The target is the Tudor domain-containing protein from Toxocara canis.

Target sequence: MFQLALPEGCHCEVLVCSIVDAGHFFVQQPAHPSYQSLSRLDCYMFAVYSISAGIPQLPKPCEPGLLCAAPANGGWFRAVTVACSEVEDEVLVQFVDYGGYSSILRSDLRQIRSDFMSLPFQAAECYLAHVQPVDGSSSWSSKATKIFQALTTGRVVDAFVVGHDIDDMMI

Starting binder sequence: MKKKRLLVYILKRESKKGIESYIKGFFEDEEYVIVILTAKDLNDPDADDFTIVLIYKKDEDDLDEFYKIKNGKVISNDKKDANIV

Here is the predicted structure of the unmutated complex.
Amino acid sequence: MFQLALPEGCHCEVLVCSIVDAGHFFVQQPAHPSYQSLSRLDCYMFAVYSISAGIPQLPKPCEPGLLCAAPANGGWFRAVTVACSEVEDEVLVQFVDYGGYSSILRSDLRQIRSDFMSLPFQAAECYLAHVQPVDGSSSWSSKATKIFQALTTGRVVDAFVVGHDIDDMMI
Amino acid sequence: MKKKRLLVYILKRESKKGIESYIKGFFEDEEYVIVILTAKDLNDPDADDFTIVLIYKKDEDDLDEFYKIKNGKVISNDKKDANIV
């Protein structure tokens, strides 16, 4: 599977497509040639998965890292499994083209057809460099997130990738 | 499993006004959210960068305070000048 790169030390035109909080968000690259294919993929996904009888559900047990079709907002989108609850039979997924996380019942997820796998993943997960909540909180307030959203969404902006770090604290 | 986290600055362009800015600071406490931008006037490439400070009260919808700072001095604090953001 192929993720569109945001190369370090370069400016890239991006569209903020999902916001977890003020310092944690997802971006698409509307200037990349593959971006033009995203709307067509969405239409094909909707057409196939809206009548989902007979399409296999994810296996039990569900392993992390599996690309699947996930329902959201009246449509169907590509997602990757992040964590699976065996007790609740719920799957935390990350949407690979639009960003964001959602906990979805395994029985509502579908195996993805191979012809839907060819488009590179359109959304990249990003964090604001060199900022964090002053009070030592692990998350930003809803007001701070609204302000970030107002400053960044509704238009194409530039991202400059300063670098990366490694997150060892996965749950 | 280790996860690679991309660290970015977000650059805003107001092409009609020729201002390019970065979100360089983003802070909050119990009462306020504070945004710090580093900005450049693209119409004057020899000019030094300047700083924009936006201050929002958490219990209000509108911008509370605005500062435009150049060479360590406040050169505007009129909220009407915040239209460059």

All structures and binding effects described here are computed predictions, not laboratory measurements.

## Design 1

The binder first receives p.Lys4Arg + p.Leu7Met, both in its first strand. Lys4 rests against target His164, and Leu7 against target Ala129, Gly163 and His164.

Predicted affinity is lower, so the starting binder remains the parent, the best design so far. Arg4 still touches His164, while Met7 keeps its backbone hydrogen bonds but shifts toward target Tyr127 and Asp165. Flexible methionine may cost more to hold in place, though neither substitution is tested alone.

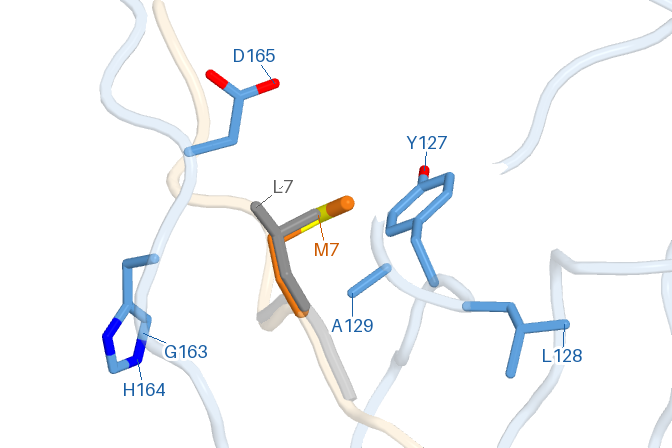
Substitution p.Leu7Met near target Tyr127, Ala129 and Asp165, with the old side chain gray, the new orange and target residues blue. These views use one predicted model apiece and draw its polar contacts as dashes; a bond that most other predictions lack is treated as absent in the text.

## Design 2

In p.Lys3Gln + p.Tyr9Glu + p.Lys58Leu, the outgoing Lys3 forms a salt bridge with target Glu125. Tyr9 touches target Ala129 and Val162, and loop residue Lys58 meets target Lys143.

The combination is expected to reduce affinity and is dropped. No reliable bound arrangement emerges, so the cause is uncertain, although neutral glutamine cannot preserve the salt bridge.

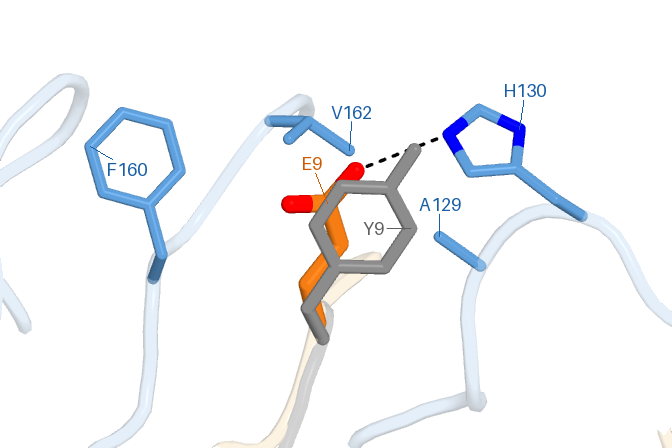
Substitution p.Tyr9Glu beside target Ala129, His130 and Val162.

## Design 3

Next comes p.Lys3Arg + p.Phe27Leu + p.Asp61Ala. Lys3 pairs with target Glu125, second-strand Phe27 contacts target Val134, and loop residue Asp61 grazes target Lys143.

These changes are predicted to diminish binding, and the parent stays. The complex cannot be modelled with confidence. Arginine retains the positive charge, and contacts offer no explanation.

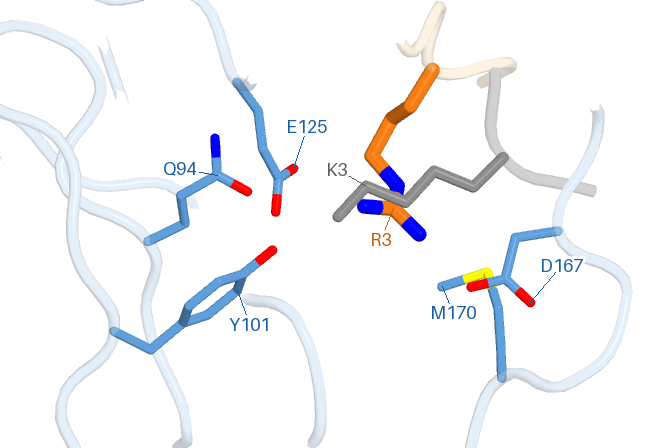
Substitution p.Lys3Arg, overlaid on the parent's pose, near target Tyr101, Glu125 and Asp167.

## Design 4

This design carries p.Lys2Leu + p.Phe26Arg + p.Phe27Leu. Lys2 touches target Ile166 and Asp168, and Phe27 touches target Val134. Second-strand Phe26 nestles among target Ala22, Val131, Trp140, Ala144, Ile147 and Phe148.

Predicted affinity is much lower, and the set is discarded. The binder's placement is uncertain, but charged arginine plausibly suits the hydrophobic pocket far less than phenylalanine does.

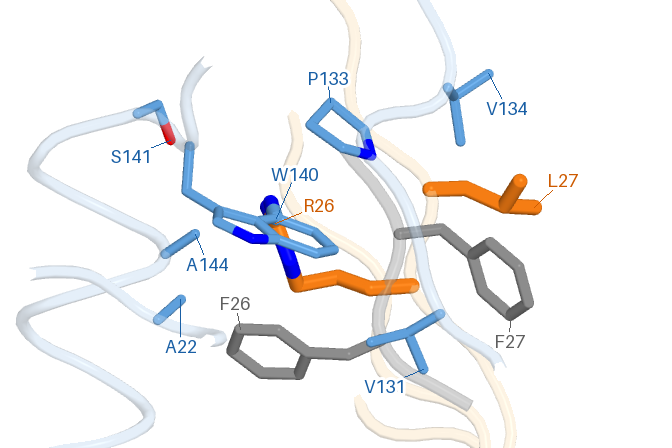
Substitutions p.Phe26Arg + p.Phe27Leu near target Val131, Val134 and Trp140.

## Design 5

Consider p.Tyr9Glu + p.Lys12Ile + p.Ala47Glu. Along the first strand, Tyr9 contacts target Ala129 and Val162, and Lys12 just reaches target Leu151. Loop residue Ala47 makes no lasting contact.

This set is predicted to boost binding and becomes the parent. Glu9 hydrogen-bonds to target His130, and Ile12 settles against target Leu151 and Arg155. Either the polar bond or the added nonpolar surface could help. Design 2 also contains Glu9, a reminder that a group's outcome does not judge each member.

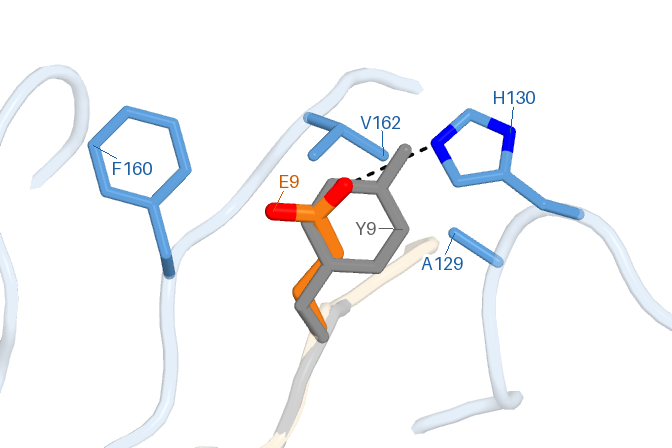
Substitution p.Tyr9Glu with target His130, Phe160 and Val162.

## Design 6

The substitutions p.Glu14Asn + p.Thr38Glu + p.Asn71Lys fall in the first strand, the third strand and a loop. Glu14 brushes target Arg155, and the other two have no persistent target partner.

Predicted affinity is much higher, and all three are carried forward. None of the new residues steadily touches the target, so contacts do not explain the gain. An effect on the binder's own fold is possible.

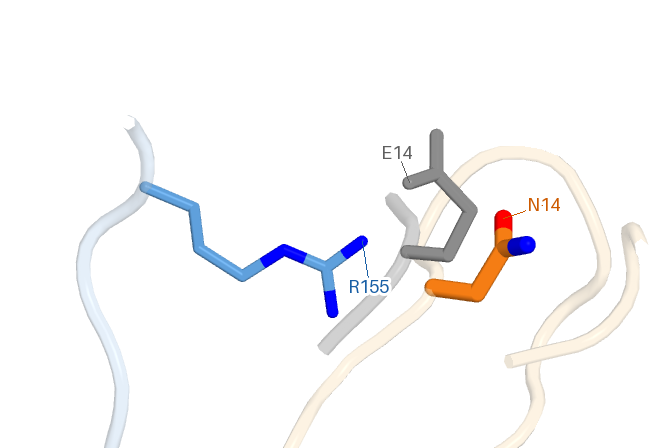
Substitution p.Glu14Asn with target Arg155.

## Design 7

With p.Lys2Asp + p.Leu7Asn + p.Glu28Thr, three interface positions change. Lys2 forms a salt bridge with target Asp168, and Leu7 lies along target Gly163 to Asp165. Second-strand Glu28 touches target Trp140 and hydrogen-bonds to target Ser141.

The design is expected to reduce affinity sharply and is set aside. Asp2 and Thr28 make only glancing contacts, while Asn7 keeps just its backbone bonds. Lost charge pairing, packing and hydrogen bonding may all contribute.

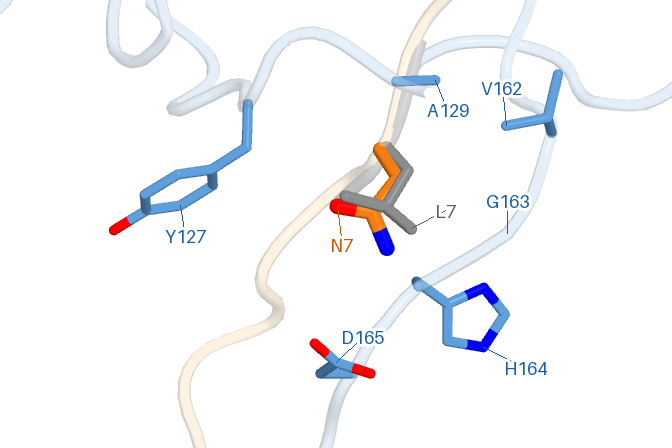
Substitution p.Leu7Asn beside target Gly163, His164 and Asp165.

## Design 8

Here the binder takes p.Leu6Lys + p.Ile12Gln + p.Arg13Asn. Binder Leu6 touches the target's Leu6, Val161 and His164. Ile12 contacts target Leu151 and Arg155, and Arg13 forms a salt bridge with target Asp158.

Predicted affinity is lower, leaving the parent in place. Lys6 keeps the same partners, Gln12 hydrogen-bonds to Arg155 but leaves Leu151, and Asn13 loses the salt bridge. Those losses seem the likelier causes.

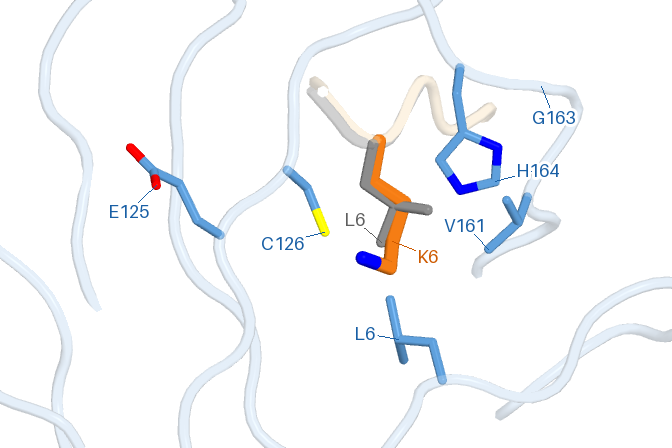
Substitution p.Leu6Lys among target Leu6, Val161 and His164.

## Design 9

Now take p.Lys3Glu + p.Glu28Asp + p.Lys58Arg. Lys3 bonds to target Tyr101 and Glu125, Glu28 bonds to target Ser141, and Lys58 leans on target Lys143.

Together they are predicted to diminish binding and are not kept. Asp28 and Arg58 preserve their predecessors' contacts, whereas Glu3 retains only a backbone bond to target Asp167. Reversing the charge beside acidic Glu125 is the probable liability.

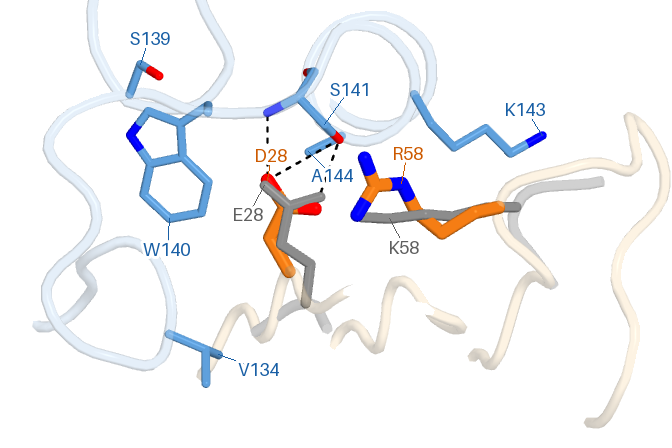
Substitutions p.Glu28Asp + p.Lys58Arg near target Trp140, Ser141 and Lys143.

## Design 10

In p.Leu7Tyr + p.Val8Ile + p.Phe27Ala, two side chains grow and one shrinks. Leu7 lines target Gly163 to Asp165, and Val8 meets target Phe25, Cys126, Phe160 and Val161. Phe27 skims target Trp140.

Predicted affinity is lower than that of the parent, which is retained. Ile8 keeps its neighbours and Ala27 stays marginal. Tyr7 contacts target Tyr127, Ala129 and Asp165, while binder Arg5 loses its salt bridge to Asp165, suggesting that the ring disturbs nearby pairing.

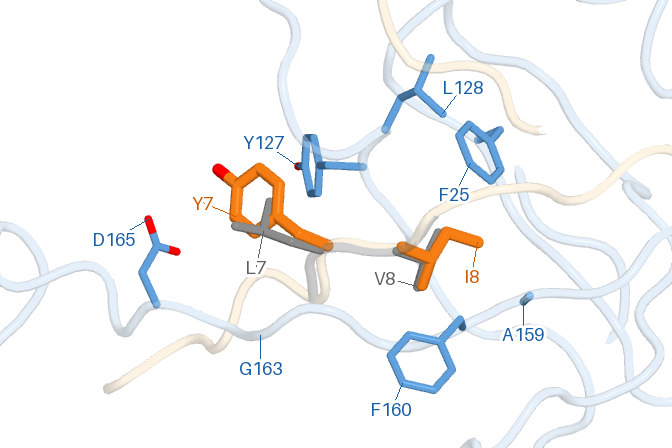
Substitutions p.Leu7Tyr + p.Val8Ile with target Phe25, Tyr127 and Asp165.

## Design 11

The pair p.Ile10Trp + p.Val85Gln alters the first strand and the chain's end. Ile10 sits among target Phe25, Leu128, Val157 and Ala159, while Val85 lightly touches target Leu151 and Arg155.

This pair is expected to reduce affinity greatly and is dropped. Gln85 remains peripheral. Trp10 reaches target Val14, Val16 and Val27, but binder Val8 loses target Phe25, Phe160 and Val161. The bulky indole may wedge the neighbouring surfaces apart.

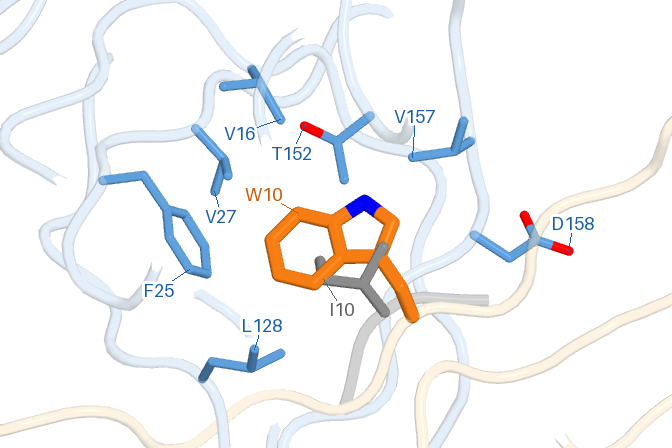
Substitution p.Ile10Trp among target Val16, Phe25, Val27 and Val157.

## Design 12

Next is p.Lys24Met + p.Val33Thr. Second-strand Lys24 grazes target His130 and Val131, and third-strand Val33 rests on target helix residues Ala144 and Ile147.

The substitutions are predicted to diminish binding, so neither is kept. Met24 stays marginal, Thr33 trades Ala144 for target Lys143, and binder Glu28 loses contact with target Trp140. A hydroxyl may fit this nonpolar helix face poorly.

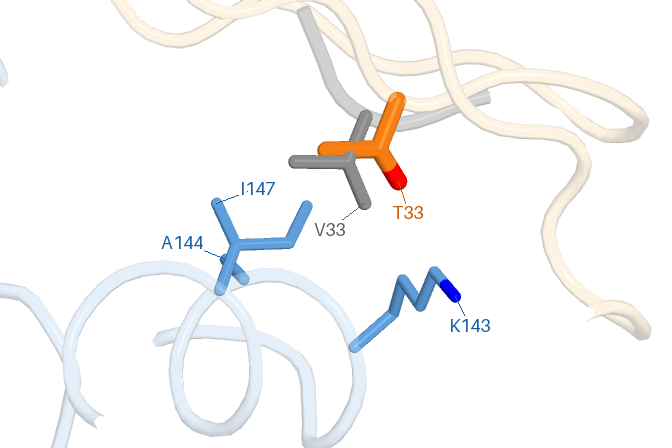
Substitution p.Val33Thr beside target Lys143, Ala144 and Ile147.

## Design 13

This design combines p.Lys2Ile + p.Val8Ile + p.Glu9Lys. Lys2 pairs with target Asp168, Val8 occupies the patch around target Phe25, and Glu9 hydrogen-bonds to target His130.

Predicted affinity is lower, and the parent stands. Ile8 keeps most of its packing, but Ile2 cannot form the salt bridge and Lys9 holds only a backbone bond to target Phe160. The missing polar interactions could account for the decline.

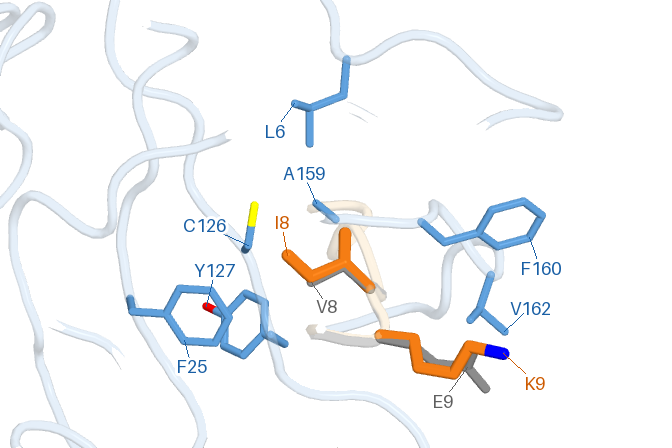
Substitutions p.Val8Ile + p.Glu9Lys near target Phe25, Phe160 and Val162.

## Design 14

In p.Arg5Glu + p.Leu6Gln + p.Ile23Thr, the outgoing Arg5 forms a salt bridge and a backbone bond with target Asp165. Binder Leu6 meets target Leu6, Val161 and His164, and second-strand Ile23 contacts target Leu128 and Phe148.

The set is predicted to diminish binding markedly and is discarded. Glu5 loses Asp165 and lies near target Glu125, Gln6 retains His164, and Thr23 disengages. Charge repulsion and lost hydrophobic packing are plausible causes.

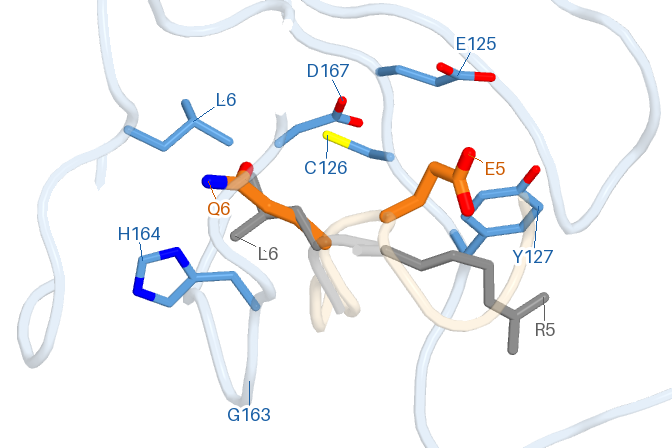
Substitutions p.Arg5Glu + p.Leu6Gln near target Glu125, Tyr127 and His164.

## Design 15

The parent now receives p.Leu6Gln + p.Leu11Phe. Binder Leu6 contacts target Leu6, Val161 and His164, while Leu11, further along the strand, lies against target Asp158.

The pair is expected to enhance affinity and becomes the parent. Gln6 hydrogen-bonds to the backbone of target Glu125, and Phe11 adds packing with target His11 and Phe160. Either gain may outweigh the new proximity of binder Glu20 to like-charged Asp158. Gln6 is evidently tolerated here, pointing toward the other substitutions in design 14.

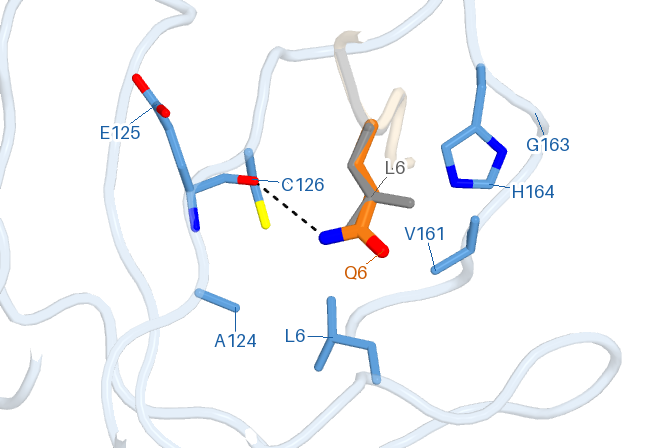
Substitution p.Leu6Gln with target Glu125, Val161 and His164.

## Design 16

Consider p.Lys3Pro + p.Val35Ser. Lys3 bonds to target Tyr101, Tyr127 and Glu125, and through its backbone to target Asp167. Third-strand Val35 touches target Leu151.

Predicted affinity is far lower, and the parent is unchanged. Pro3 instead contacts target Val80, Ser35 scarcely reaches Leu151, and the start of the binder moves to different partners. Proline lacks both a positive charge and a backbone amide hydrogen, which may release this end of the strand.

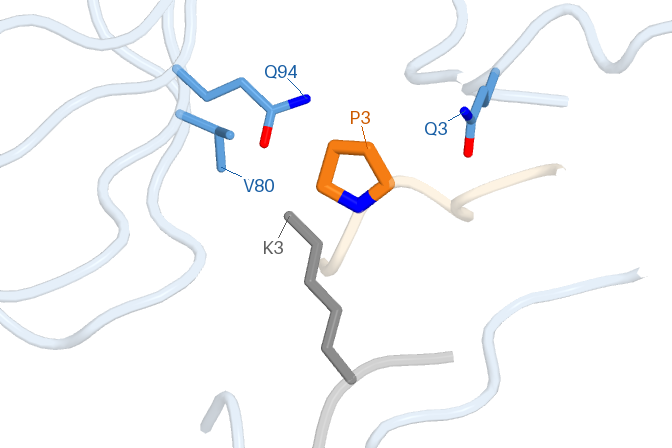
Substitution p.Lys3Pro, with the parent overlaid on the new pose, near target Gln3, Val80 and Gln94.

## Design 17

Here the substitutions are p.Glu9Leu + p.Phe11Glu + p.Arg13Lys. Glu9 bonds to target His130, Phe11 covers target His11, Asp158 and Phe160, and Arg13 pairs with Asp158.

They are expected to reduce affinity substantially and are not kept. Leu9 loses His130, and Lys13 loses the salt bridge. Glu11 hydrogen-bonds to His11 but gives up Phe160 and brings a negative charge beside Asp158, probably adding repulsion to the lost contacts.

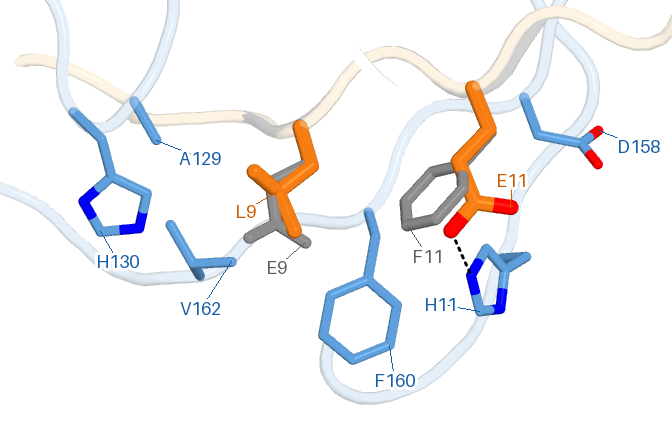
Substitutions p.Glu9Leu + p.Phe11Glu near target His11, His130 and Asp158.

## What the predictions favor

Design 15 is the best overall, with much higher predicted affinity than the start and a confidently modelled interface. It carries p.Leu6Gln + p.Tyr9Glu + p.Leu11Phe + p.Lys12Ile + p.Glu14Asn + p.Thr38Glu + p.Ala47Glu + p.Asn71Lys.

Final binder sequence: MKKKRQLVEIFIRNSKKGIESYIKGFFEDEEYVIVILEAKDLNDPDEDDFTIVLIYKKDEDDLDEFYKIKKGKVISNDKKDANIV

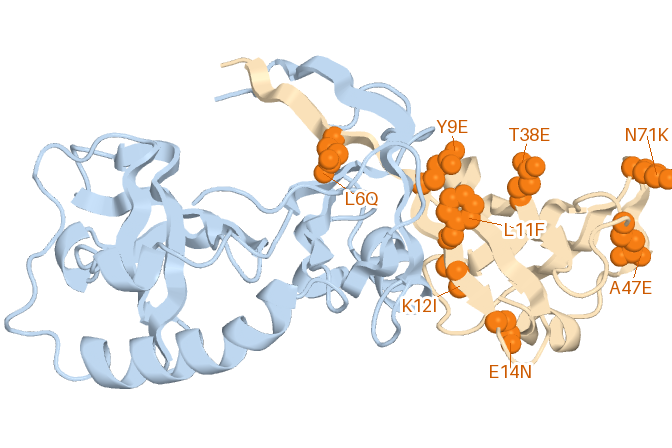
The final complex, with the target pale blue, the binder pale orange and side chains that differ from the start as orange spheres.

Because substitutions come in groups, preferences at single positions are inferences. The predictions favor a first strand that hydrogen-bonds to the target backbone on both sides, along Tyr127 to Ala129 and Asp158 to Asp167. Binder Lys3, Arg5 and Arg13 supply positive charges for target Glu125, Asp165 and Asp158, while binder Gln6 and Glu9 add hydrogen bonds. Moderately sized aliphatic side chains suit binder positions 7, 8, 10 and 12, and an aromatic ring suits position 11.

Around the target helix, the models favor hydrophobic binder residues Ile23, Phe26, Val33 and Val35, with Glu28 bonding to target Ser141. They disfavor acidic residues at binder positions 3, 5 and 11, proline in the pairing strand, bulky rings at 7 and 10, and polar or charged replacements in the hydrophobic patch facing the helix.